The target is the flavin reductase domain FMN-binding protein.

Target sequence: MRVDVEYLEYLWPMRHYLITCGDFKGTANIIAVSFCMPVSKEPPMVACAIGKSAYSCGLIEQNGEFVVNVPPKELKRQIYYCGFHSGRFVNKFQESGLTAQTARSVKAPIIQECTAFLECQVTQAIDTGDKRLFIGTVLEAYADEDVHKGERIIEYAAGDFPRQVYGGRFA

Starting minibinder sequence: MEKIKELLKRYAKADKEEQRKIVKELVKVVKKEFKEAKSDKEKMEIKDILIEAFVKLPMGQYFQQLADVVQSA

Modelled complex:
């Protein structure tokens, strides 16, 4: 017997990512999202769905760049601050206490407190209902060496990653 | 604002099925109260309540639904 469900329940868990956009030397912003996925291996590409009314949507359209910053769970407060507040009228780095740094290849900043970074150049922007889907080529992908080597163990912000996964278990 | 807090208190003690029902109502109430807020201060108070809830409660799977409501307003 089958039942109706909310579709996101079976796409969860998804990590919470911090997307940076804009220009480090000018106007920059942060938005927290979960709608982010790989969409190509060769070339490496990711897609990120941003609300059409979000301030970051306009910045990504204008600059054609974004960074996927991977936060540890200790940044939950900052993640939810960046997800629930608009950067249209505030500097989100100042308000969240997150530290902007120069990226390797894009003008958008990276977030010092995150552990991994995907610097992306937008190749397409597609309308997907209430969101704009930005497809970007990954120009740079790097992480903290000690985390990558397993020398420092961190937990990632995925909300409550259930041990009792709806419909199954992770192997 | 009191309705939002009440729903979140119920969420904290609810099983999974009741949590689904509470979140559907929470989305509607937050959307209404955010649209009807008389000041930026009231909007900020709603956001602060949601941030505290998402930090303290196992609500992460509902993040995008609530973020969309307050970002679009």
């Amino acid at each position: 017997m089958r039942v109706d469900v909310e579709y996101l329940e079976y796409l969860w868990p998804m990590r919470h990512y911090l997307i940076t956009c804009g220009d480090f030397k000018g106007t920059a912003n942060i938005i927290a999202v979960s709608f982010c996925m790989p969409v190509s291996k060769e070339p490496p590409m990711v897609a990120c769905a941003i609300g059409k009314s979000a301030y970051s949507c306009g910045l990504i359209e204008q600059n054609g760049e974004f960074v996927v910053n991977v936060p540890p769970k200790e940044l939950k407060r900052q993640i939810y601050y960046c997800g629930f507040h608009s950067g249209r009228f505030v500097n989100k780095f100042q308000e969240s206490g997150l530290t902007a740094q120069t990226a390797r290849s894009v003008k958008a900043p990276i977030i010092q407190e995150c552990t991994a970074f995907l610097e992306c150049q937008v190749t397409q922007a597609i309308d997907t209902g209430d969101k704009r889907l930005f497809i970007g080529t990954v120009l740079e992908a790097y992480a903290d060496e000690d985390v990558h080597k397993g020398e420092r163990i961190i937990e990632y912000a995925a909300g409550d990653f259930p041990r009792q996964v709806y419909g199954g278990r992770f192997a | 604002m009191e309705k939002i807090k009440e729903l979140l208190k119920r969420y904290a003690k609810a099983d999974k099925e009741e949590q689904r029902k509470i979140v559907k109502e929470l989305v509607k109430v937050v959307k209404k109260e955010f649209k009807e807020a008389k000041s930026d201060k009231e909007k900020m108070e709603i956001k602060d309540i949601l941030i505290e809830a998402f930090v303290k409660l196992p609500m992460g799977q509902y993040f995008q639904q609530l973020a969309d409501v307050v970002q679009s307003a």

All structures and effects on binding described here are computed rather than measured.

The first variant combines F54Y, L66I and A67P. All three original residues rest against the target's F84, and F54 also meets its Y80. With these substitutions, the binder is predicted to grip the target worse. Y54 and I66 keep the same partners, but P67 makes no stable contact. Proline may distort helix 4, although its effect cannot be separated from the others. The starting design remains the current lead.

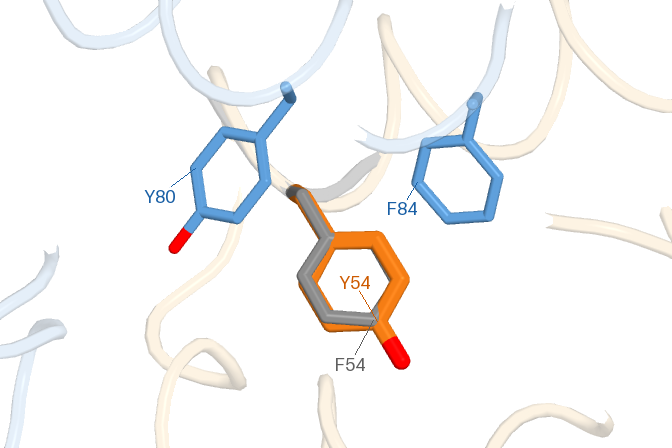
F54Y beside target Y80 and F84, with the old side chain gray, the new one orange and target residues blue. Dashes in these pictures mark polar contacts in a single prediction; the text counts only contacts that most of the models share.

The next variant carries K47R, L50F and Y62D. In helix 3, K47 touches target F84 and H85, and L50 touches F84; Y62 in helix 4 has no regular partner. The substitutions likely make a looser binder than the current lead. The binder shifts, R47 loses target H85, F50 leaves target F84, and binder R20 loses its salt bridge to target E9. Larger side chains may fit poorly here.

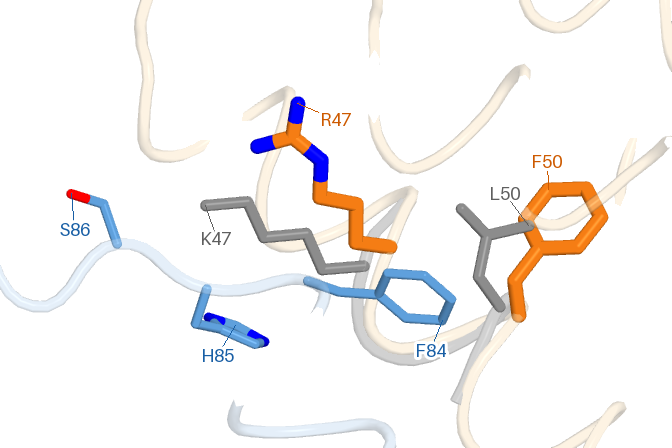
K47R and L50F near target F84, H85 and S86.

E52D and V55W alter two helix 3 residues that meet target R77, the glutamate through a salt bridge and the valine through packing. Predicted binding deteriorates sharply. No reliable bound structure emerges, so contacts cannot show whether the shorter acid or the bulky tryptophan is responsible.

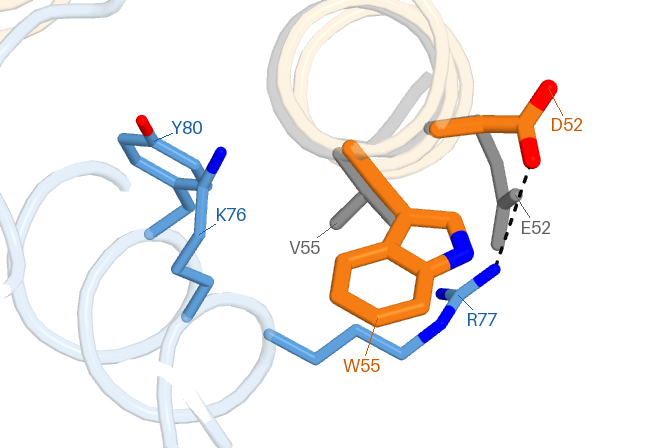
V55W and E52D with target K76, R77 and Y80.

Also in helix 3, M44Q replaces a methionine lying against target H85, and I51F an isoleucine among target Y80, Y81 and F84. With this pair, the binder is expected to grip about the same, and neither is kept. F51 additionally reaches target R77 and H85, and Q44 hydrogen-bonds to H85, but binder K47 loses its packing. Gains and losses may cancel.

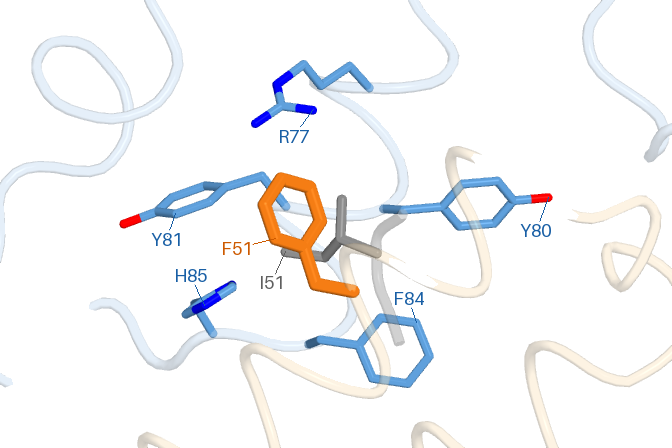
I51F among target R77, Y80, Y81, F84 and H85.

K47S and D68E change the lysine beside target F84 and H85 and a helix 4 aspartate that pairs with target K131 near the like-charged D130. The modelled binder is neither tighter nor looser, so the current lead stands. S47 retains the packing and hydrogen-bonds to the target's F84 backbone, while E68 has the same charged neighbors as before. Preserving these interactions plausibly explains the similar result.

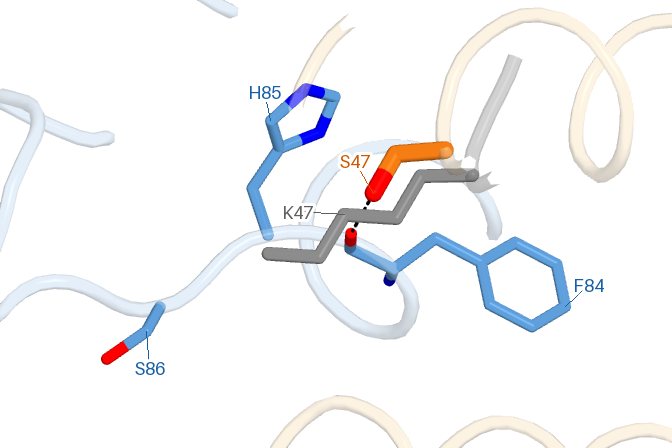
K47S beside target F84, H85 and S86.

I51F returns, now with A67K. The original isoleucine contacts target Y80, Y81 and F84, and the alanine only F84. Computed binding improves, and this variant becomes the current lead. F51 again extends to target R77 and H85, while K67 lies against target A32 and G83 and hydrogen-bonds to the A32 backbone. Since I51F brings no gain alongside M44Q, the lysine's reach may matter, but neither substitution is tested alone.

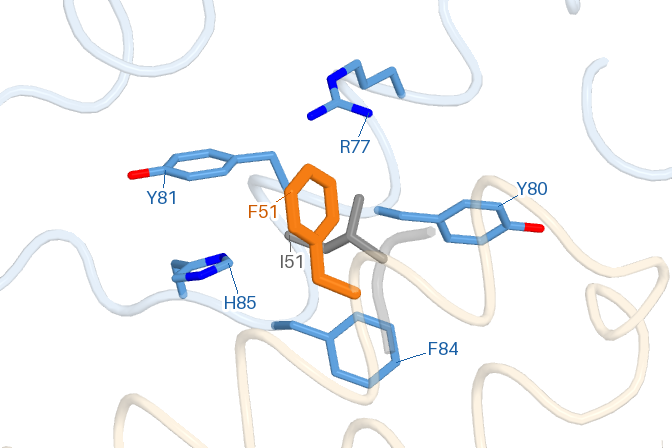
I51F with target R77, Y80, Y81, F84 and H85.

G60Y and K67F both fall in helix 4, where G60 grazes target H16 and Y80 and K67 engages target A32 and G83. With them, the binder is predicted to grip far worse, and its placement becomes uncertain. Tyrosine may need more room than the glycine site offers, and a phenylalanine side chain cannot supply lysine's hydrogen bond.

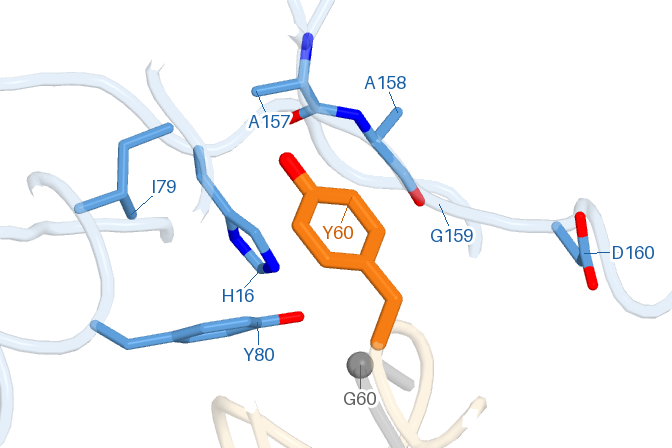
G60Y near target H16, I79, Y80 and D160.

Another variant joins L50I, V55I and F63H. L50 touches target F84, V55 meets target K76, R77 and Y80, and F63 nestles among target H16, A32, Y80, G83 and F84. These substitutions likely make a much looser binder. There is no trustworthy structure to inspect, but a polar histidine may poorly replace phenylalanine in such aromatic surroundings.

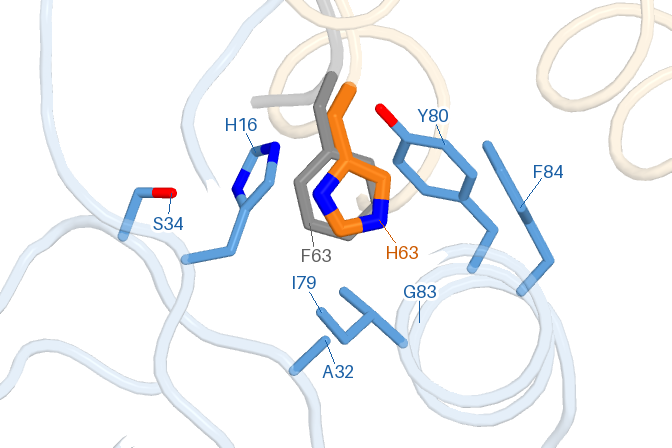
F63H among target H16, A32, Y80, G83 and F84.

R20K changes the helix 2 arginine paired with target E9, while F51G removes the ring lying across target R77, Y80, Y81, F84 and H85. Modelled binding deteriorates greatly. K20 preserves the salt bridge, whereas G51 only brushes target Y80 and F84. Lost packing, perhaps with a less stable helix, is the likelier explanation, though the pair is tested together.

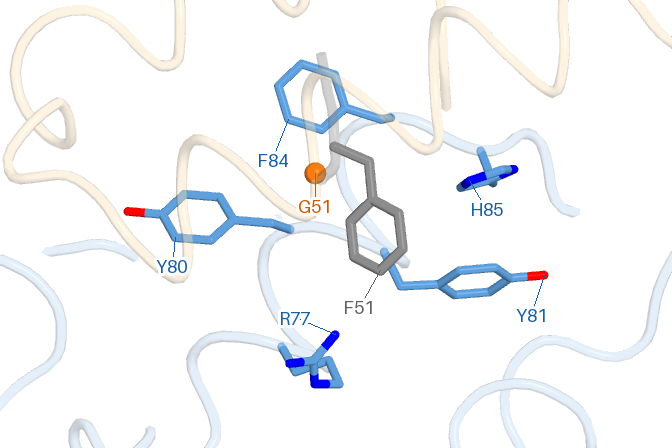
F51G facing target R77, Y80, Y81, F84 and H85.

E52A and F54Y affect the binder's salt bridge to target R77 and its ring against target Y80 and F84. With both, the binder is expected to grip far worse, and no dependable arrangement is found. Removing the charge and crowding a hydroxyl into the interface could each contribute, but the cause is unresolved.

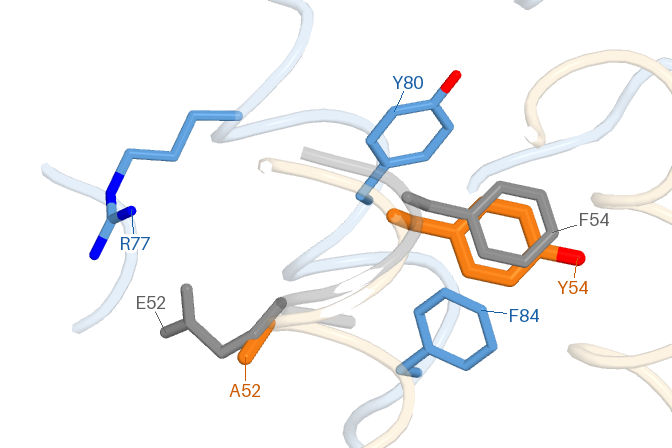
F54Y and E52A beside target R77, Y80 and F84.

R20A replaces the arginine that pairs with target E9, and P58I a loop proline with no lasting contact. The predicted result is a much looser binder than the current lead. A20 merely skims target Y166, and I58 settles against target D160. Giving up a salt bridge while placing a hydrophobic group beside an acid may be a poor exchange.

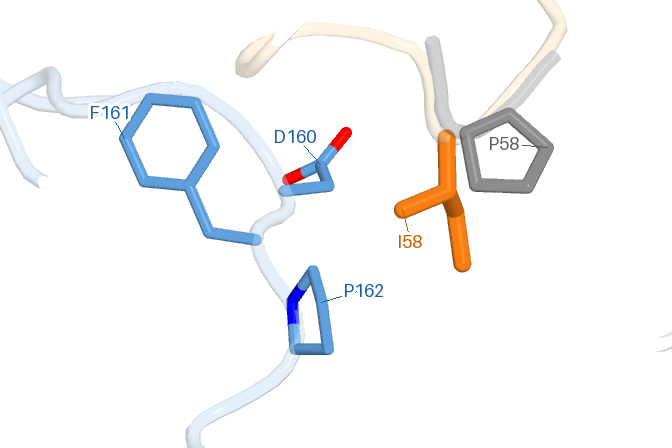
P58I near target D160, F161 and P162.

Next come K47M and Q61E. In the current lead, K47 only grazes target F84, H85 and S86, and Q61 has a backbone hydrogen bond with target W12. Predicted binding improves, and both substitutions are carried forward. M47 packs against target F84, H85 and F89, and binder D40, K43 and M44 also reach F89. E61 lies loosely near target D160, F161 and P162. Broader packing along helix 3 may explain the gain, which comes even though binder E52 loses its salt bridge to target R77.

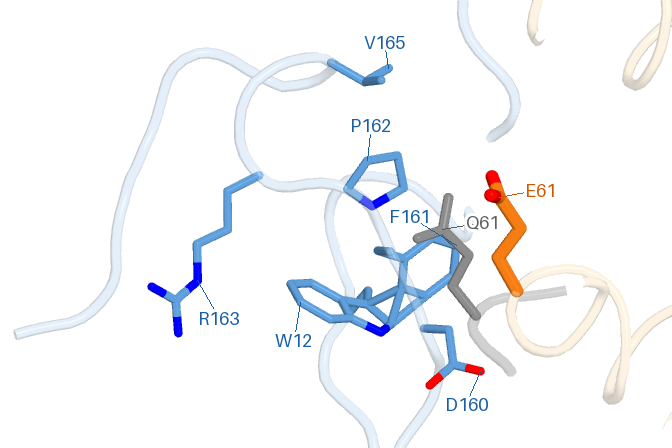
Q61E with target W12, D160, F161 and P162.

Of the residues changed by F34L, D48Q and P58D, only D48 consistently engages the target, through a hydrogen bond to its H85. With this set, the binder is computed to grip better and becomes the current lead. Q48 keeps that bond, while L34 and D58 have no steady partners. Binder Q64 gains a hydrogen bond to target S34, and binder K67 reaches target H16 but loses its bond to the A32 backbone. These mixed changes do not clearly explain the improvement.

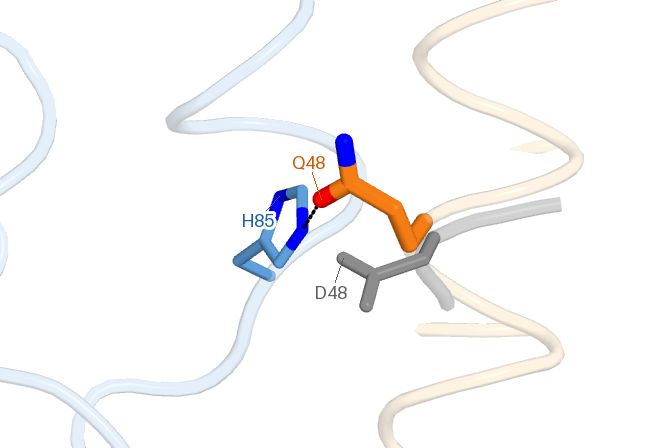
D48Q beside target H85.

E17Y, Q64M and A73L follow. E17 has no regular contact, Q64 lies against target W12 and F35 while hydrogen-bonding to S34, and the terminal A73 brushes target S53 and R88. The substitutions likely make a looser binder. M64 touches target M14 and S34 without the hydrogen bond, and binder Q71 loses its bond to the target's G83 backbone. These losses may outweigh a new backbone bond between L73 and target R88 and the restored bond between binder K67 and target A32.

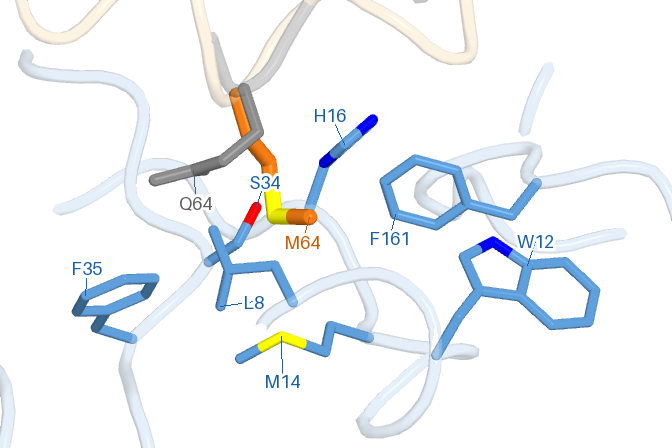
Q64M among target W12, M14, S34 and F35.

L50H, F63Y and L66M change residues that surround target F84, with F63 also contacting target H16, A32, I79, Y80 and G83. Computed binding deteriorates severely. All still reach F84, but Y63 loses target A32, I79 and G83, and binder M47 and K67 also shed packing. The added hydroxyl may keep the ring from seating, and histidine may be too polar for position 50.

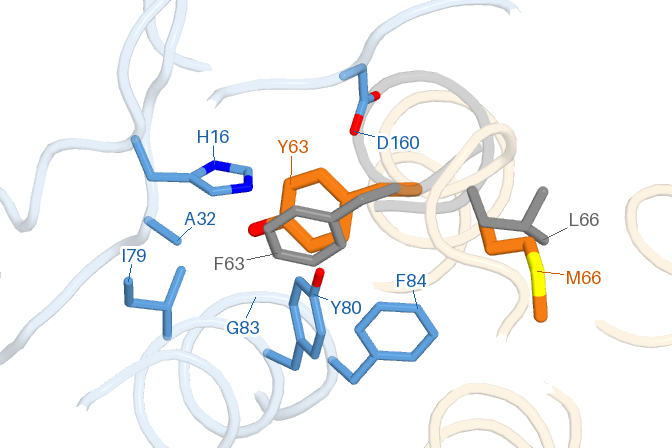
F63Y and L66M with target H16, A32, I79, Y80, G83 and F84.

L50E, F63Q and A73I replace the leucine on target F84, the ring between target H16, Y80 and their neighbors, and the alanine near target S53 and R88. With these substitutions, the binder is predicted to grip far worse and cannot be placed reliably. Polar side chains probably suit this aromatic patch poorly, although positions 50 and 63 again change together.

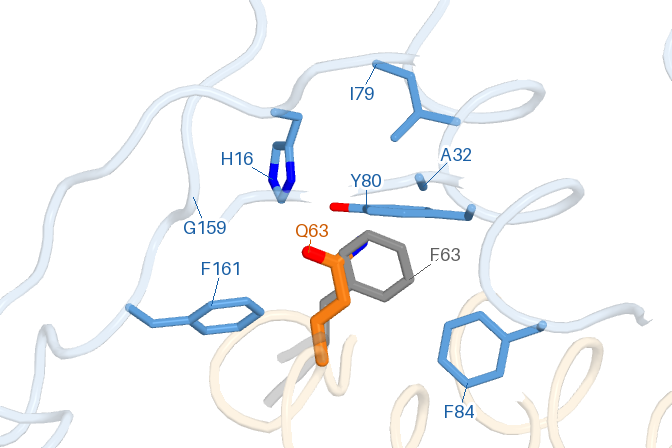
F63Q among target H16, A32, I79, Y80 and F84.

The best design overall carries F34L, K47M, D48Q, I51F, P58D, Q61E and A67K. It is predicted to bind far better than the starting design, with a confidently modelled interface.

Final sequence: MEKIKELLKRYAKADKEEQRKIVKELVKVVKKELKEAKSDKEKMEIMQILFEAFVKLDMGEYFQQLKDVVQSA

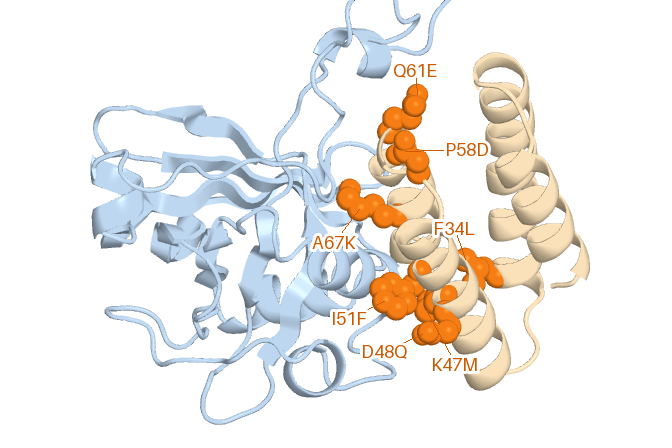
The final complex, with the target pale blue, the binder pale orange and side chains that differ from the start as orange spheres.

The predictions favor a binder whose helices 3 and 4 enclose target Y80 and F84 with hydrophobic side chains: phenylalanines at 51, 54 and 63, supported by L50, L66 and V70. In the best design, methionine at 47 extends this surface toward target F89. Around it, the favored side chains are mostly polar: Q48 for target H85, Q64 for target S34, a long K67 against target H16, A32 and G83, D68 for target K131, and Q71 for the target backbone at A32 and G83.

Because substitutions are tested in groups, the cautions are tentative. The predictions disfavor variants with polar replacements at binder positions 50 and 63, tyrosine at 54 or 63, glycine at 51, bulky rings at 55 or 60, proline or phenylalanine at 67, or loss of the polar groups at 20 and 64.